# Shaping a nanobody against CedA

The target was the cell division activator CedA from Escherichia coli.

Target sequence: MKKPLRQQNRQIISYVPRTEPAPPEHAIKMDSFRDVWMLRGKYVAFVLMGESFLRSPAFTVPESAQRWANQIRQEGEVTE

Starting nanobody, numbered sequentially rather than by an antibody scheme: QVQLVESGGGLVQPGGSLRLSCAASGFTFSRRVMNWVRQPPGKGLEWVSGIDADGSSTTYADSVEGRFTIIRDNDKKMVYLQMTSLKTEDTAVYYCARYERSGGRYYFGHEGQGTQVTVSS

Predicted structure:
């Protein structure tokens, strides 16, 4: 009998977005976007969740970073 | 109980296509952002794509932008990943995931067993 009815999905892999106390000082804020900085020639979102910033993957276009941030903010509004 | 069941993986040659499926149950699917993450052999997890609750906004990692499309069907509680122009570096186990929050931390959790995609000549 397989692992029925219990935490079958406890074999899951957890991916944790990187967190930072603040955006790096050398990052350049992109004024046209709420949550986007340029860092090393790429665009990264930082979204404050609690006391830490969640850091996005790096993107070649800033709109992608902002869309990632919007989805994080949407999940921050959902009750668990 | 939350369950996510991935399927549709397989062995394809470079340039090929696959469509992955994820069947969700045990939560209010239409209220949650859904994601695909992947784990290449011997490497850590990397985020691939996300889609907001109503499907109106999608995001993609640079490495897959223009080649992969994330789609959801809230009536059927399904998420899909349409993959085209596959490359050997796309070889990985693919998981669908929803965002989880515990102890003030945010992470993708409750992945299923995953589905293997192998891109090889």
């Amino acid at each position: 009998m397989k692992k029925p009815l219990r935490q079958q999905n406890r074999q899951i892999i957890s991916y944790v977005p990187r967190t930072e106390p603040a955006p790096p000082e050398h990052a350049i804020k992109m004024d046209s976007f709420r949550d986007v900085w340029m860092l090393r020639g790429k665009y990264v979102a930082f979204v404050l969740m609690g006391e830490s910033f969640l850091r996005s993957p790096a993107f070649t276009v800033p709109e992608s970073a902002q869309r990632w941030a919007n989805q994080i903010r949407q999940e921050g509004e959902v009750t668990e | 109980q939350v369950q996510l069941v991935e399927s549709g993986g397989g062995l394809v040659q470079p340039g090929g296509s696959l469509r992955l499926s994820c069947a969700a149950s045990g939560f209010t699917f239409s209220r949650r952002v859904m994601n695909w993450v992947r784990q290449p052999p011997g490497k850590g997890l990397e985020w691939v794509s996300g889609i907001d609750a109503d499907g109106s906004s999608t995001t993609y990692a640079d490495s897959v932008e223009g080649r992969f499309t994330i789609i959801r069907d809230n009536d059927k509680k399904m998420v899909y990943l349409q993959m085209t122009s596959l490359k050997t570096e796309d070889t990985a186990v693919y998981y669908c995931a929803r965002y989880e929050r515990s102890g003030g931390r945010y992470y993708f959790g409750h992945e299923g067993q995953g589905t293997q995609v192998t891109v090889s000549s």

All structures and effects on binding were computational predictions, not laboratory measurements.

## Loops facing the target's helix and strands

The first variant combined V33K, Y107V and H110W, and it greatly underperformed the starting design in silico. Binder V33 had rested against the target's helix at Q71, Q74 and E75, while binder Y107 and H110 had met target strand residues V16 and I12. The variant could not be placed reliably, leaving the cause unclear.

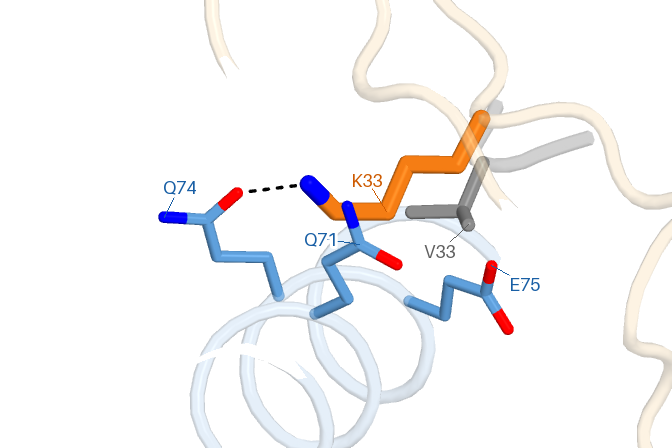
V33K beside target Q71, Q74 and E75, with the old side chain gray, the new one orange and target residues blue. The close-ups each come from a single predicted structure, whose polar contacts are dashed; only those that persist from model to model count as bonds in the text.

Together, R32V, G50Y and R101K were predicted to be severely damaging. Binder R32 had formed a salt bridge with target E75, which valine cannot do, and tyrosine added bulk near target Q71. Either might have mattered, but no dependable complex emerged.

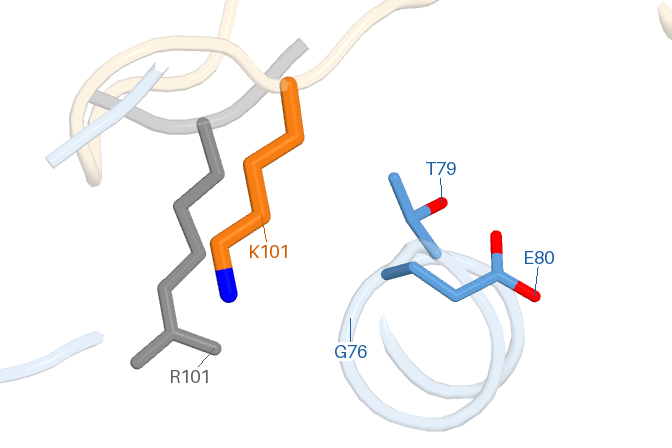
R101K with target G76, T79 and E80.

The pair R101I and Y106L was predicted to be tolerated, without advantage, and was not kept. Binder R101 had grazed target G76, whereas isoleucine lay against T79. Leucine at binder position 106 retained the tyrosine's contact with target L54 but exchanged M49 for I72.

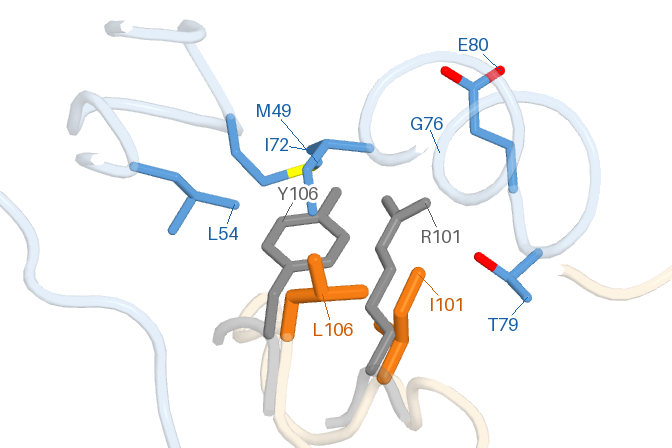
Y106L and R101I with target M49, L54, I72, G76 and T79.

A variant carrying T58H, T59Y and F108V underperformed badly in silico. Binder T58 and T59 had hydrogen-bonded to target R67 and Q71, and binder F108 had paired backbones with target Y15 while packing against it. The new placement was too uncertain to single out any change.

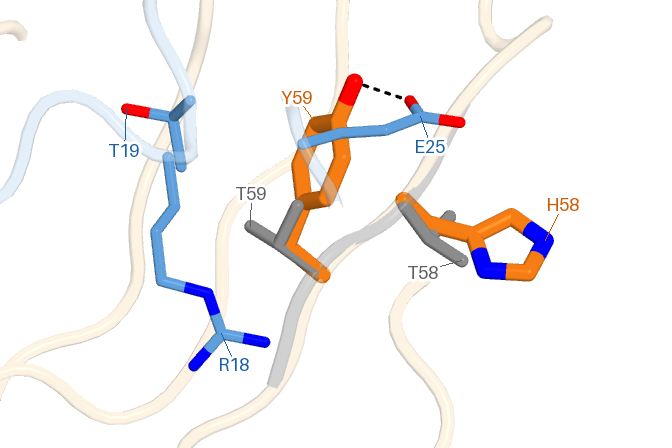
T59Y and T58H with target R18, T19 and E25, the earlier binder superimposed on the variant's pose.

Y106L alone outperformed the starting design in silico and became the best design so far. Leucine kept the tyrosine's contacts with target M49 and L54 and added I72, suggesting that a branched aliphatic side chain fitted this hydrophobic patch better. In the earlier pair, R101I had apparently cancelled the benefit.

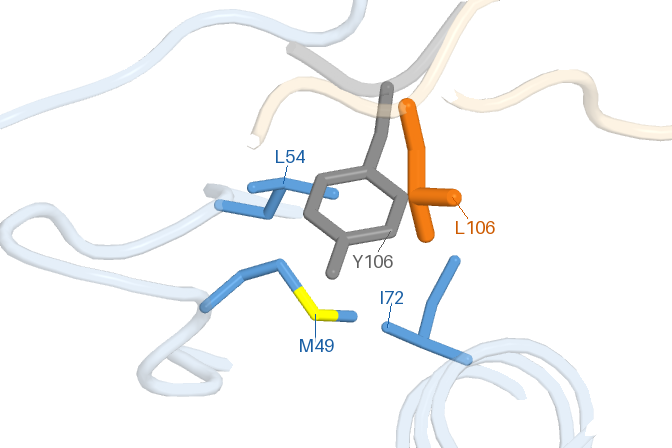
Y106L among target M49, L54 and I72.

## The edges of the interface

Adding R32K, G50Y and H110W was predicted to be highly damaging. Lysine preserved the charge that had paired with target E75, and binder H110 had only brushed target Q11 and I12, yet no reliable arrangement was found. Both variants containing G50Y had also replaced binder R32, so those effects could not be separated.

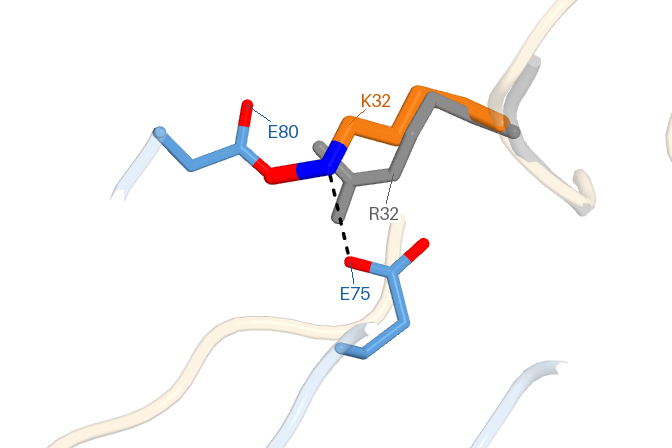
R32K with target E75 and E80, the earlier binder overlaid on the variant's pose.

With D52Y and H110M, the nanobody underperformed the best design so far in silico. Both positions made closer contact than before, tyrosine with target Q74 and methionine with R10 and Q11. However, the binder shifted, separating its L45 from target Y15 and its T59 from target R67 and Q71. These losses may have outweighed the local gains.

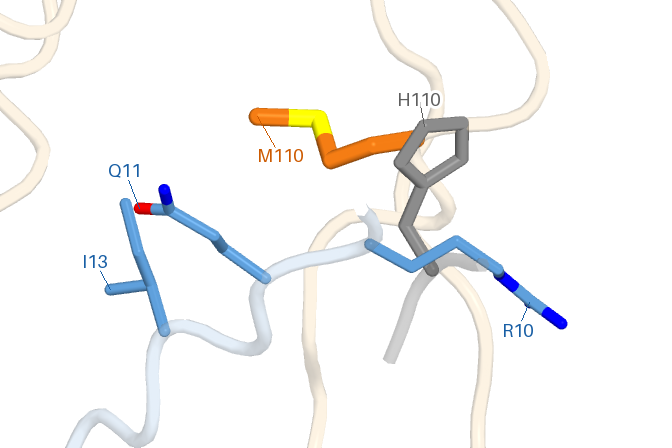
H110M with target R10, Q11 and I13.

D52N was predicted to be neutral and was not carried forward. Like aspartate, asparagine only skimmed target Q71 and Q74, so the negative charge probably contributed little.

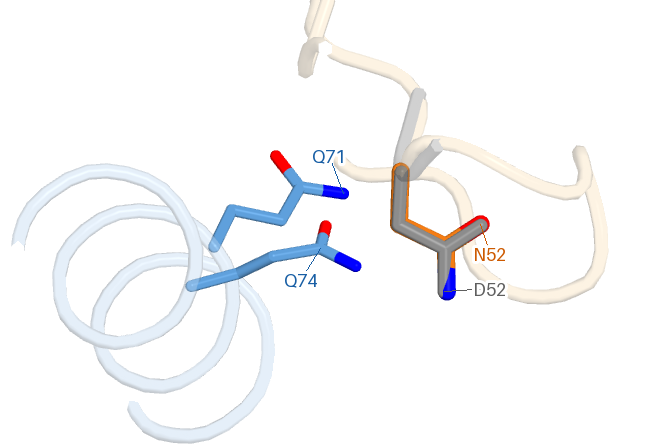
D52N beside target Q71 and Q74.

The combination of R32M and R101H underperformed by a wide margin in silico. Methionine still touched target V78 and reached E80, but the salt bridge to E75 was gone. Histidine lost the hydrogen bonds that binder R101 made to the backbone of target G76 and V78 in the best design so far. Packing seemed a poor substitute for these polar interactions, although neither change was isolated.

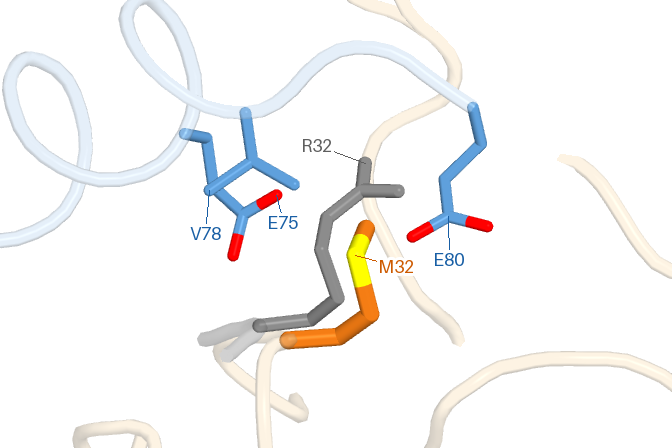
R32M with target E75, V78 and E80.

On its own, H110W was predicted to be tolerated, with no gain, and histidine stayed. Tryptophan replaced glancing contacts with packing and backbone pairing at target I13, while binder T58 lost its hydrogen bond to target R67. H110W alone was therefore unlikely to explain the earlier triple changes that included it.

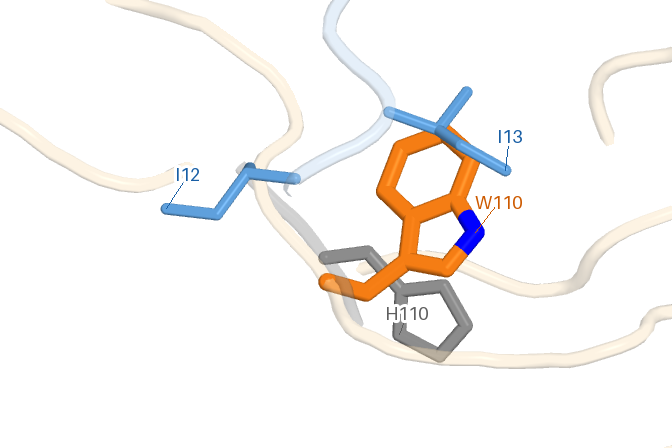
H110W beside target I12 and I13.

## The helix face and the strand around target Y15

R32N, V33E and A53T together were predicted to be very damaging. They removed a positive charge and introduced a negative one where the binder had faced target E75. Repulsion was plausible, but there was no trustworthy pose to confirm it.

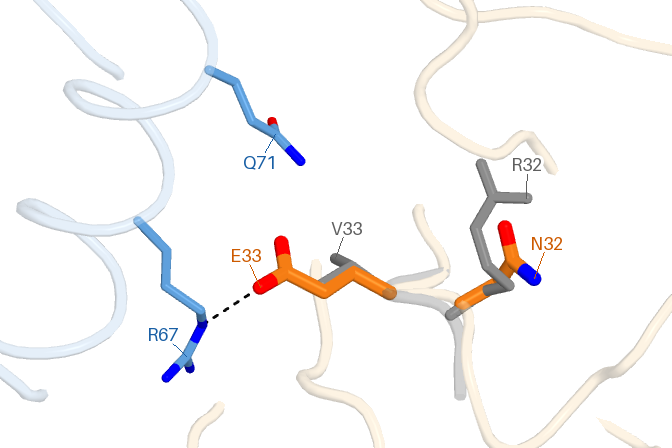
V33E and R32N with target R67 and Q71, the earlier binder superimposed on the variant's pose.

The single change V33I underperformed in silico. Isoleucine kept valine's contacts with target Q71, Q74 and E75, but the binder moved: its R32 left target V78, its L45 left Y15, and its R101 lost the hydrogen bond to G76. The larger beta-branched side chain apparently fitted only at a cost elsewhere.

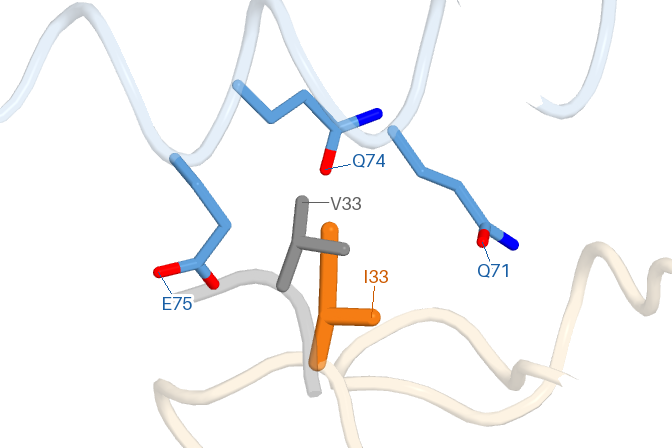
V33I against target Q71, Q74 and E75.

A variant with T58P, R101K and F108L was predicted to be advantageous, and all three changes were carried forward. Lysine preserved arginine's hydrogen bonds to the backbone of target G76 and V78. Leucine retained backbone pairing and packing with target Y15, which now also met binder V37, perhaps because leucine left more room. Proline gave up the hydrogen bond to target R67. No single change could be credited.

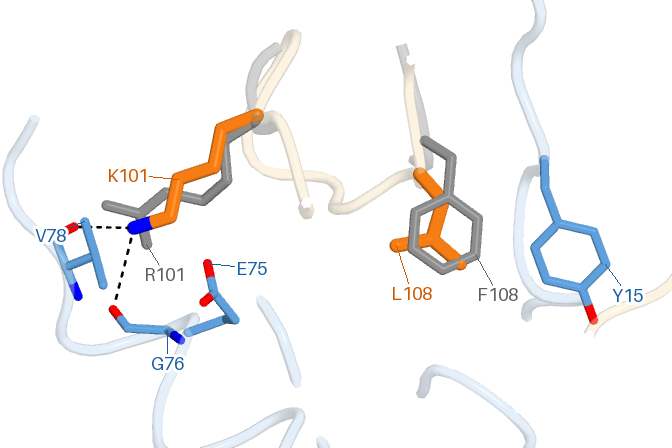
F108L and R101K with target Y15, E75, G76 and V78.

Introducing D52S, K101L and L108I was predicted to be damaging. Serine remained peripheral, like the aspartate before it, while leucine could not supply lysine's hydrogen bonds to target G76 and V78. Isoleucine maintained the contacts with target Y15, but binder V37 lost its own. Either loss could have contributed.

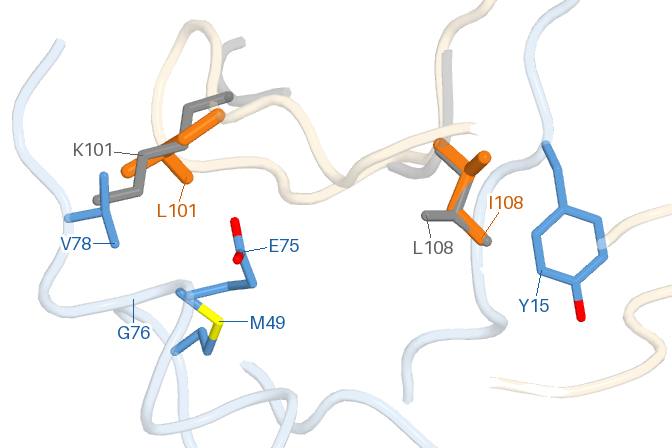
L108I and K101L with target Y15, M49, G76 and V78.

V33H with T59N slightly outperformed the best design so far in silico and replaced it. Histidine kept valine's helix contacts and added a hydrogen bond to target Q74, which isoleucine's side chain could not offer. Asparagine retained threonine's bond to the backbone of target S64, added one to its side chain and packed against S64 and R67. Binder N35 gained a hydrogen bond to target Q71, but binder A53 and S57 lost theirs to the helix, possibly limiting the pair's benefit.

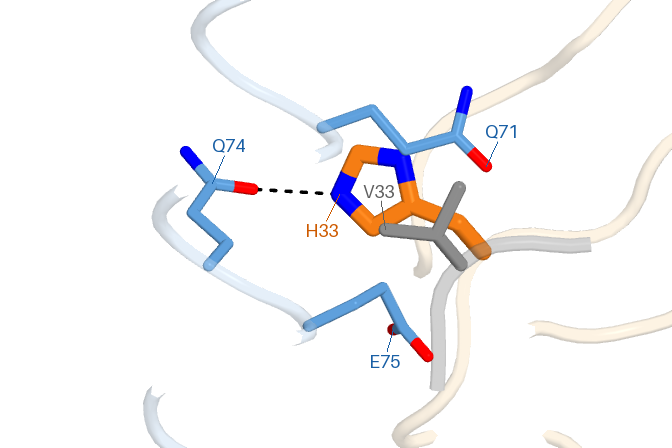
V33H against target Q71, Q74 and E75.

Y99T and H110V were jointly predicted to be strongly damaging. Valine reproduced histidine's contacts with target I13. Threonine hydrogen-bonded to target Q71 but lacked tyrosine's packing against Q71 and I72, and the salt bridge from binder R32 to target E75 disappeared. Removal of the aromatic ring was the likelier cause, though it was not tested alone.

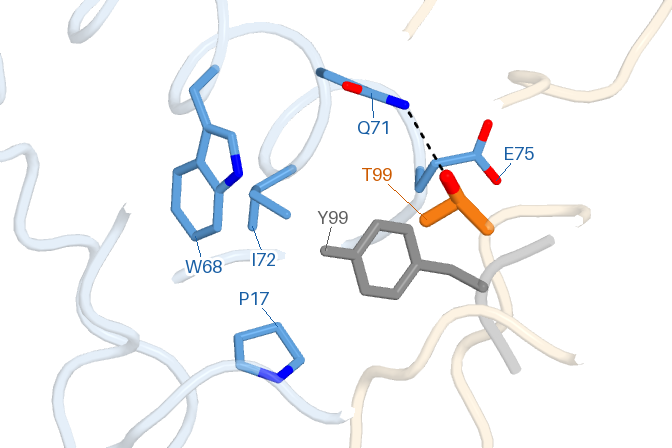
Y99T with target P17, W68, Q71, I72 and E75.

## The whole interface

The best design overall carried V33H, T58P, T59N, R101K, Y106L and F108L. It far outperformed the starting nanobody in silico, with a confidently modelled interface.

Final sequence: QVQLVESGGGLVQPGGSLRLSCAASGFTFSRRHMNWVRQPPGKGLEWVSGIDADGSSPNYADSVEGRFTIIRDNDKKMVYLQMTSLKTEDTAVYYCARYEKSGGRLYLGHEGQGTQVTVSS

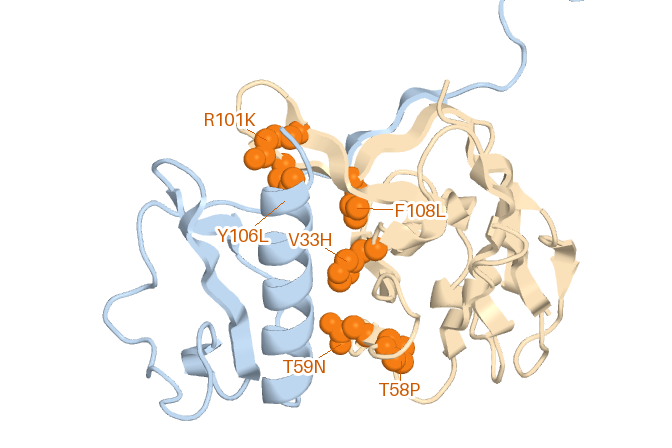
The final complex, with the target pale blue, the binder pale orange and side chains differing from the start as orange spheres.

Along CedA's helix, the predictions favored arginine at binder position 32 to pair with target E75, and lysine or arginine at 101 to reach the backbone at target G76. They also favored the binder's aromatic Y99 against target I72, leucine at binder 106 beside target M49 and I72, and, modestly and as a pair, hydrogen-bonding H33 and N59 on the binder.

Around target Y15, the preferred binder offered hydrophobic V37, L45, W47 and L108, with backbone pairing from positions 108 and 110 to the target's strand. Binder D62 formed a salt bridge with target K42, although it was never varied.

The predictions argued against isoleucine at binder 33 and, on evidence from combined changes, against replacing R32, removing the charge at 101, shrinking Y99 or putting tyrosine at 50. Added local contact brought no predicted benefit when the binder shifted away from its existing partners.